# Mutating a nanobody against cytochrome b562

Our target was cytochrome b562 from an unclassified Marinomonas, possibly just one domain of it.

Target sequence: MKRFFATCVCLISTTAFAQGSCEETNLYQYMEDLKTELKSFSFEVKKGDLAQAGTRIDLMKSLLSQSRDEEPFLFREKGLEGEELTLRQSQYQKGIDRLIGQFEKIESAIEKNDAAQVKALLSDVGKSRKKGHRAFNGDC

Starting nanobody, numbered sequentially like the target: QVQLQESGGGLVQAGGSLRLSCAASGSTLSKEVWGWYRQAPGKQREFVAISSKRGAGYAGSVKGRFTISRDNAKNTVYLQMNSLEPEDTAVYYCNVMEKYRMYWGQGTQVTVSA

A model of the two together, with the target as the first chain:
């Protein structure tokens, strides 16, 4: 009795139809949570609490992985479908994967106790988030 | 394909305890990031606890009351829930991240009566 594909598809489809505004989407909530976690992470790094900062990285990567499975509201707003939707969703997921990779680099810098590298990499994350918001989230 | 199955939910009085289990099959996930989330009726799913190679993290609302732990030999993660309150009533889901992909269990109901 293996209907994993049907269940996953139904859940994904239900999420895609859930909201009339972007603020009501799961993706919006994940990105707000990510913003909150980044603020806390920066504070923990400043305090030298590297164990907590490292666990925070894992939570932020988990939020991004959850975001990866969402369809950006902009795609529905533009009425994307068919091959165009598939292409844009793939581009979105690749952007998420690059951001996860940037957090993995930060994790490595924390393990090496390299605060200067952590700061530089955080700046890169900030730029990547801003670019991703412009490309996939519009005015949300 | 990774499959997760939660168990251990049920009905408990306020102040009581439950231990949830989440067993994985289809792959060895002992080193991956595991999490517990919960969803109360009419609310969005919210973070509860996370376990990784670096340790454990908790939502503020459960810190000190809940403990996440792992048994790598059984490919299983646990959530020990103590001092339960009615506000902890929810469907509890486990998840695991493998290679940027998120896998979810089907959930187990926890109901805490006043």
């Amino acid at each position: 009795m293996k209907r994993f594909f049907a269940t996953c598809v139904c859940l994904i489809s239900t999420t895609a139809f859930a909201q009339g505004s972007c603020e009501e989407t799961n993706l919006y909530q994940y990105m707000e949570d990510l913003k909150t976690e980044l603020k806390s992470f920066s504070f923990e790094v400043k305090k030298g609490d590297l164990a907590q900062a490292g666990t925070r990285i894992d939570l932020m990567k988990s939020l991004l992985s959850q975001s990866r499975d969402e369809e950006p509201f902009l795609f529905r707003e533009k009425g994307l479908e068919g091959e165009e939707l598939t292409l844009r969703q793939s581009q979105y997921q690749k952007g998420i994967d690059r951001l996860i990779g940037q957090f993995e680099k930060i994790e490595s810098a924390i393990e090496k106790n390299d605060a200067a590298q952590v700061k530089a990499l955080l700046s890169d994350v900030g730029k990547s988030r801003k670019k991703g918001h412009r490309a996939f989230n519009g005015d949300c | 394909q990774v499959q997760l199955q939660e168990s251990g939910g049920g009905l408990v009085q306020a102040g009581g305890s439950l231990r949830l289990s989440c067993a994985a099959s289809g792959s060895t996930l002992s080193k991956e990031v595991w999490g517990w989330y919960r969803q109360a009726p009419g609310k969005q799913r919210e973070f509860v606890a996370i376990s990784s190679k670096r340790g454990a993290g908790y939502a503020g609302s459960v810190k000190g009351r809940f403990t996440i732990s792992r048994d790598n030999a059984k490919n299983t993660v646990y959530l020990q829930m103590n001092s339960l309150e009615p506000e902890d009533t929810a469907v509890y889901y486990c998840n695991v991240m493998e290679k940027y992909r998120m896998y979810w269990g089907q959930g187990t109901q926890v109901t805490v009566s006043a």

Every structure and binding outcome here was predicted by computation, and none was measured in an assay.

## 1. Positions 99, 100 and 102

We began in the nanobody's CDR3 with K99->N, Y100->R and M102->N. Computed binding went up, and this candidate became the incumbent.

Y100 had hydrogen-bonded to the target's E104; the positive arginine formed a salt bridge there, still leaning on target I100. N102, like the methionine, lay against target S65 and Q66, but its amide offered richer hydrogen bonding to S65. Position 99 made no lasting contact either way. We couldn't assign the gain to any one mutation.

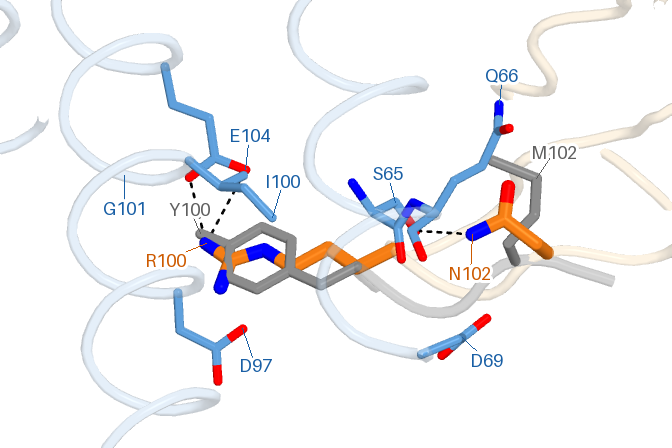
Y100->R and M102->N near target S65, Q66 and E104, with old side chains gray, new ones orange and target residues blue. These views use one predicted model apiece and draw its polar contacts as dashes; the text counts only contacts that most of the models share.

## 2. Positions 101 and 102

Staying in CDR3, we tried R101->H and N102->A. Predicted binding was weaker, so the incumbent stayed.

Arginine and histidine at 101 both only grazed the target. Alanine at 102 still touched target Q66 but gave up the hydrogen bonds to S65, which was the likelier cost.

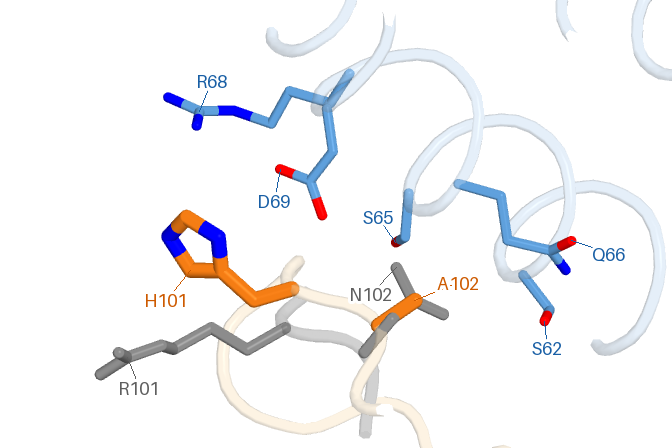
N102->A and R101->H beside target S65, Q66 and D69.

## 3. Positions 50, 95 and 100

Next came I50->L in CDR2, with N95->K and R100->K in CDR3. They were predicted to impair binding severely, and we dropped them.

I50 had rested on target D58 and L59, N95 had brushed S62 and Q66, and R100 had paired with E104. The candidate had no reliable bound structure, so we had no new contacts to explain the loss.

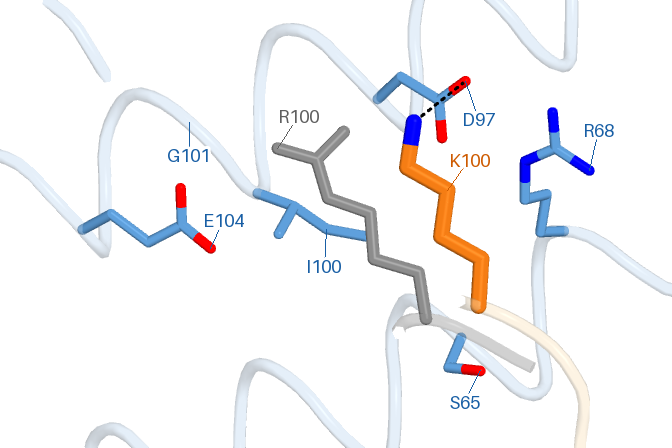
R100->K near target S65, I100 and E104.

## 4. Positions 56, 57 and 102

With A56->Y and G57->S in CDR2 and N102->R in CDR3, computed binding went down sharply, and the incumbent held.

The binder's A56 and G57 had made little or no contact, while N102 had hydrogen-bonded to target S65. Extra bulk may have crowded the interface, but the candidate couldn't be placed on the target with confidence.

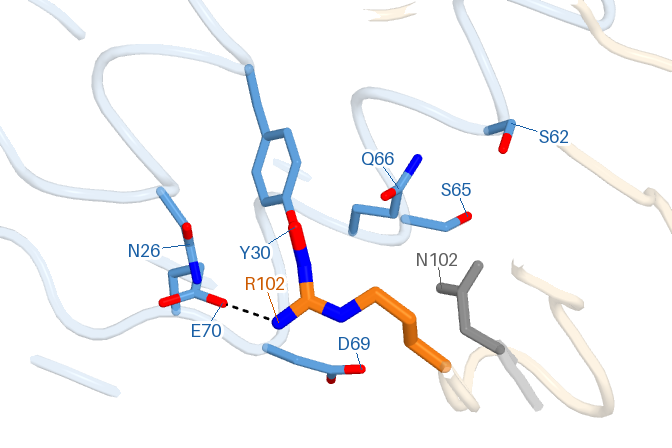
N102->R near target S62, S65 and Q66.

## 5. Positions 52 and 54

This candidate carried S52->Y and R54->H, both in CDR2. Predicted binding was much weaker, and neither was kept.

The binder's S52 had hydrogen-bonded to target D58, and R54 had formed salt bridges with the acidic D58, E107 and E111. Tyrosine is far larger than serine and histidine is mostly uncharged, so both interactions were plausibly disrupted, though no dependable complex emerged to show it.

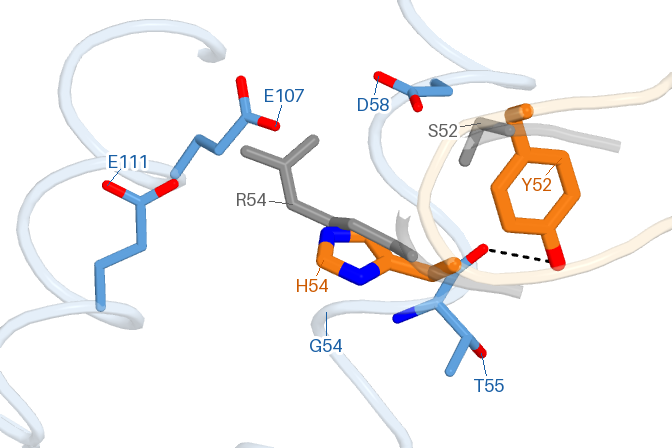
R54->H and S52->Y facing target D58, E107 and E111.

## 6. Positions 33, 50 and 52

We then combined V33->Q in CDR1 with I50->V and S52->E in CDR2. Computed binding fell steeply, and we set them aside.

All of the original residues had touched target D58. A glutamate beside that aspartate could be repelled, but with the binding arrangement uncertain, this remained a guess.

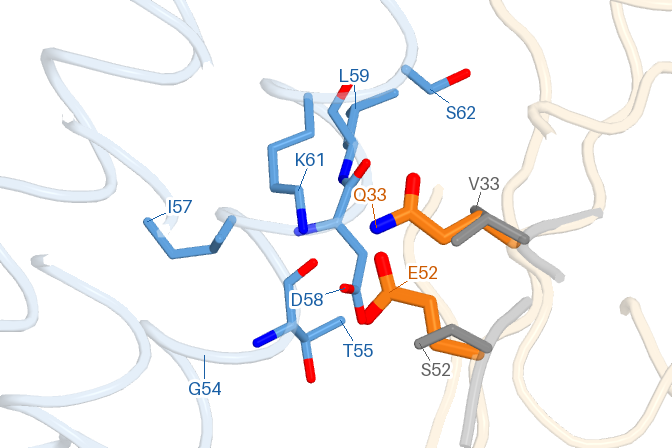
S52->E and V33->Q near target D58 and L59, with the candidate laid onto the earlier design's pose.

## 7. Positions 52, 57 and 100

S52->A and G57->K in CDR2, together with R100->G in CDR3, were predicted to impair binding. The incumbent remained.

Alanine lost the hydrogen bond to target D58, and the binder's R54 let go of D58 too. The new lysine put a positive charge near the target's R56. Glycine kept the backbone hydrogen bond to target S65 but had no side chain to reach I100 or E104. Any of these could have contributed.

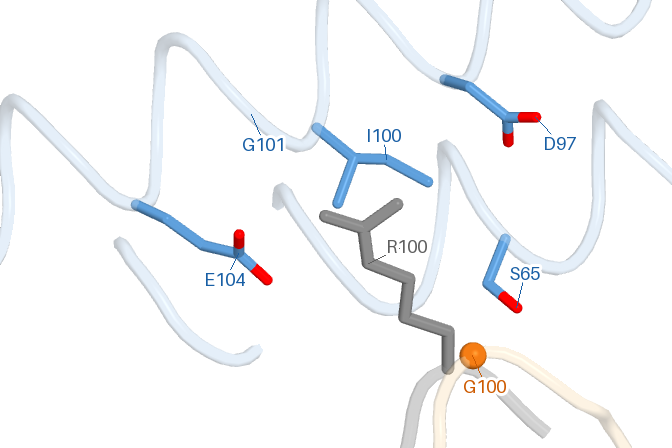
R100->G near target S65, I100 and E104.

## 8. Position 100

The single CDR3 mutation R100->Y restored the starting residue. Predicted binding was essentially unchanged, so we kept arginine.

Tyrosine replaced the salt bridge with hydrogen bonds to target E104 and K61, while holding on to I100 and S65. Apparently either large, polar-tipped side chain would do, which suggested that our first gain owed more to the other mutations.

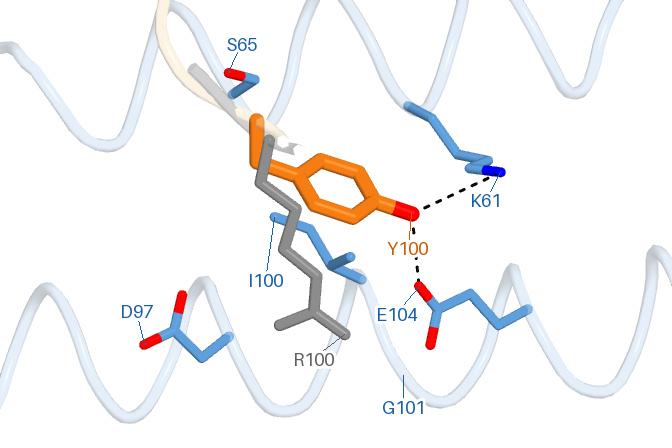
R100->Y among target K61, S65, I100 and E104.

## 9. Positions 54 and 102

For R54->Q in CDR2 and N102->H in CDR3, computed binding went down a long way, and both were discarded.

Glutamine managed a hydrogen bond to target E107, but arginine's salt bridges were gone. Histidine still hydrogen-bonded to target S65 and also reached the backbone of S62. That made position 54 the stronger suspect, although the pair was never separated.

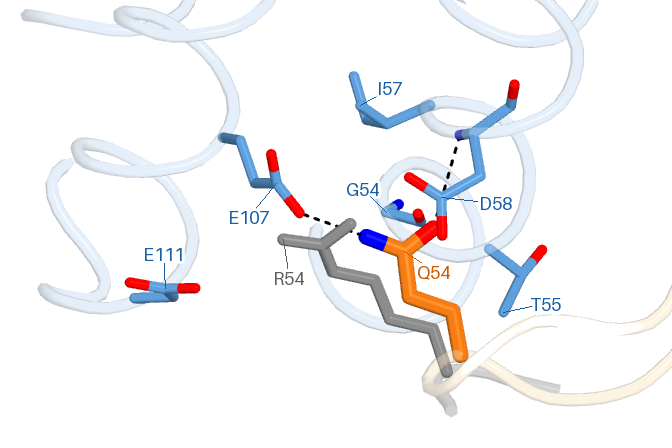
R54->Q facing target T55, D58, E107 and E111.

## 10. Positions 50 and 55

Within CDR2, we tried I50->V and G55->S. Predicted binding was far weaker, leaving the incumbent in place.

The binder's I50 had covered target D58 and L59, and its G55 had skimmed target T55. Valine might fall short, or the loop might need glycine's flexibility; without a trustworthy complex, we couldn't tell.

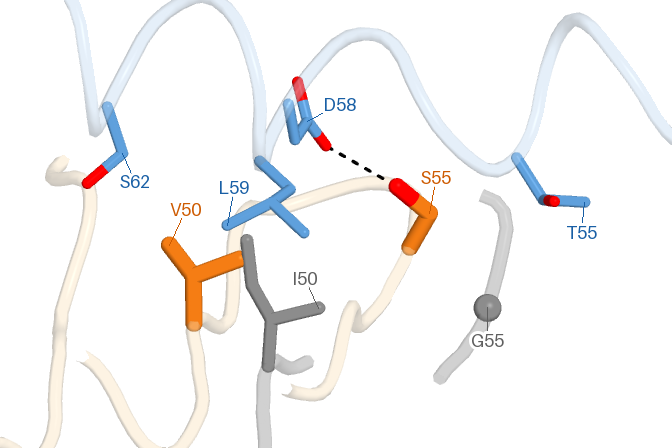
I50->V and G55->S near target T55, D58 and L59.

## 11. Position 52

On its own, S52->K in CDR2 was predicted to impair binding greatly, and we retained serine.

You might expect lysine to pair with target D58, but it formed no salt bridge. It traded serine's hydrogen bond to D58 for one to the backbone of target T55, and the binder's R54 lost its hold on target G54 and D58. The site seemed to need something short.

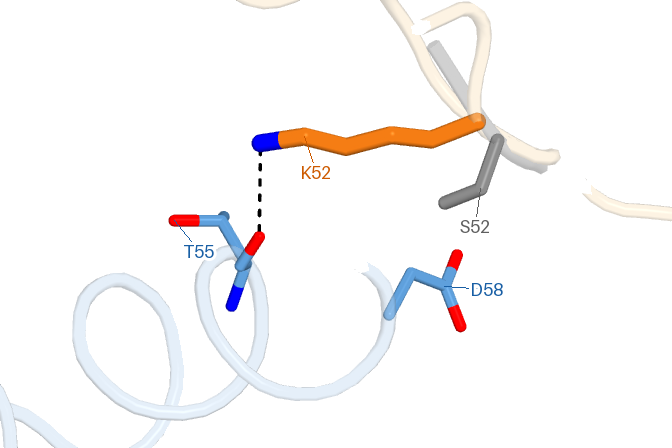
S52->K beside target T55 and D58.

## 12. Positions 54 and 57

The next CDR2 candidate paired R54->F with G57->L. Predicted binding was stronger, and it became the incumbent.

Phenylalanine gave up arginine's salt bridges and spread across target G54, T55, E107, I110 and E111. A glycine in a target helix leaves room for a flat ring, and even glutamates have carbon stems to lean on. Leucine, where the binder's glycine had made no lasting contact, lay along target Q52, T55 and R56. Together, these contacts apparently outweighed the lost charge pairing.

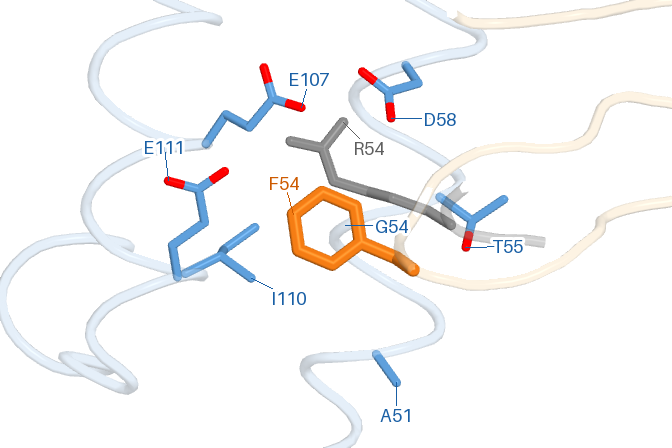
R54->F against target G54, T55, E107, I110 and E111.

## 13. Position 54

When we made F54->I alone, in the same loop, computed binding went down, so phenylalanine stayed.

Isoleucine touched only target G54. The binder's K53 also lost its salt bridge to target E111, and its G55 lost a backbone hydrogen bond to target T55. Being hydrophobic was evidently insufficient; the ring's breadth probably mattered.

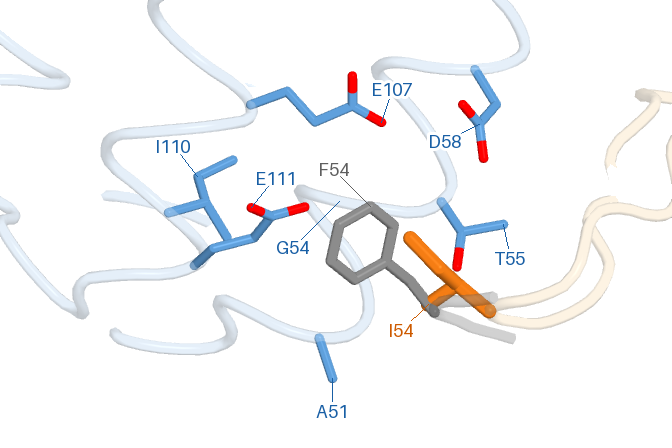
F54->I near target G54, E107 and E111.

## 14. Position 97

Back in CDR3, M97->F was predicted to improve binding, and this candidate took over as incumbent.

Methionine had lain on target K61 and S62, and phenylalanine extended that coverage to S65. A rigid ring may fit well over small serines and a lysine's stem. In the binder's framework, R45 gained hydrogen bonds to target Y30 and Q66, while Y37 lost one to S62.

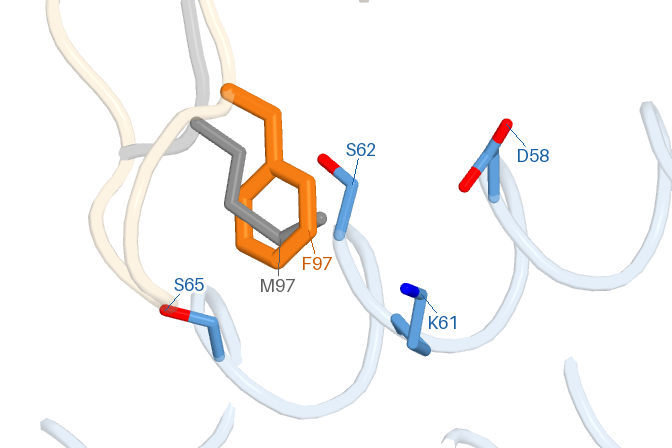
M97->F against target K61, S62 and S65.

## 15. Positions 34 and 101

With W34->V in CDR1 and R101->I in CDR3, computed binding hardly moved, and we adopted neither.

Position 34 had no lasting target contact before or after, and both residues at 101 merely brushed target S65. There was seemingly little at the interface to gain or lose.

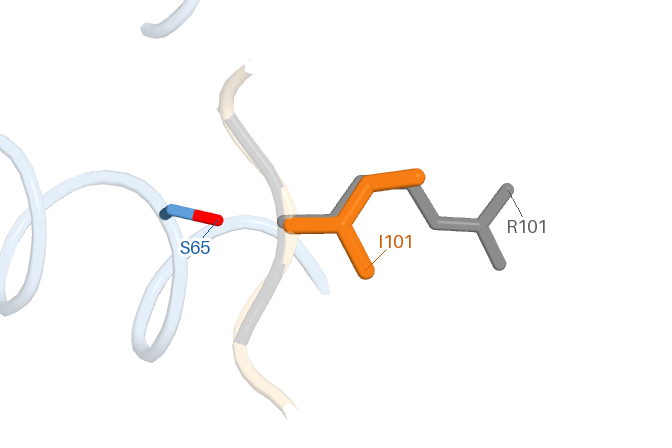
R101->I beside target S65.

## 16. Positions 33 and 56

V33->T in CDR1 and A56->T in CDR2 left predicted binding about level, so the incumbent stood.

T33 loosened valine's contact with target D58. Alanine at 56 had only grazed the target, whereas T56 made a backbone hydrogen bond to target Q52. The small gains and losses may have cancelled.

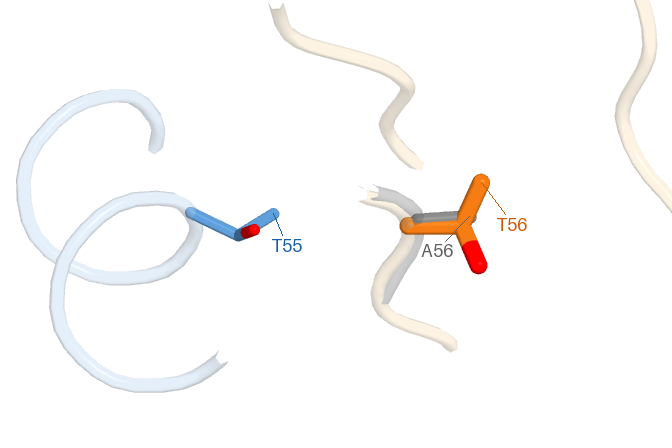
A56->T beside target T55.

## What the predictions favored

The best design was candidate 14, carrying R54->F, G57->L, M97->F, K99->N, Y100->R and M102->N. Its predicted binding was far stronger than the starting nanobody's, and its interface was modelled with confidence.

Final sequence: QVQLQESGGGLVQAGGSLRLSCAASGSTLSKEVWGWYRQAPGKQREFVAISSKFGALYAGSVKGRFTISRDNAKNTVYLQMNSLEPEDTAVYYCNVFENRRNYWGQGTQVTVSA

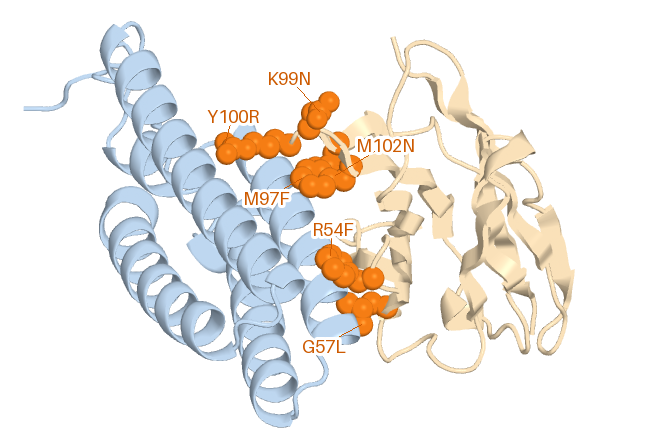
The whole final complex, with the target pale blue, the binder pale orange and side chains that differ from the start as orange spheres.

So what did this target want? On its largely helical face, the predictions favored aromatic rings at binder positions 54, over target G54 and its surroundings, and 97, over K61, S62 and S65. Leucine at 57 belonged to that pattern, though it was never introduced alone.

They also favored well-placed polar groups on the binder: a short serine at 52 for target D58, arginine or tyrosine at 100 for E104, and asparagine at 102 for S62 and S65. The binder's K53 paired with target E111, F47 and I50 covered L59, and framework Y37, R45 and W104 met Q66.

The clearest things to avoid were lysine at binder position 52 and trading the ring at 54 for isoleucine. Replacing I50, stripping the side chains at 100 or 102, and adding positive charge near target R56 also accompanied weaker predicted binding, but always alongside other mutations, so those warnings were less certain.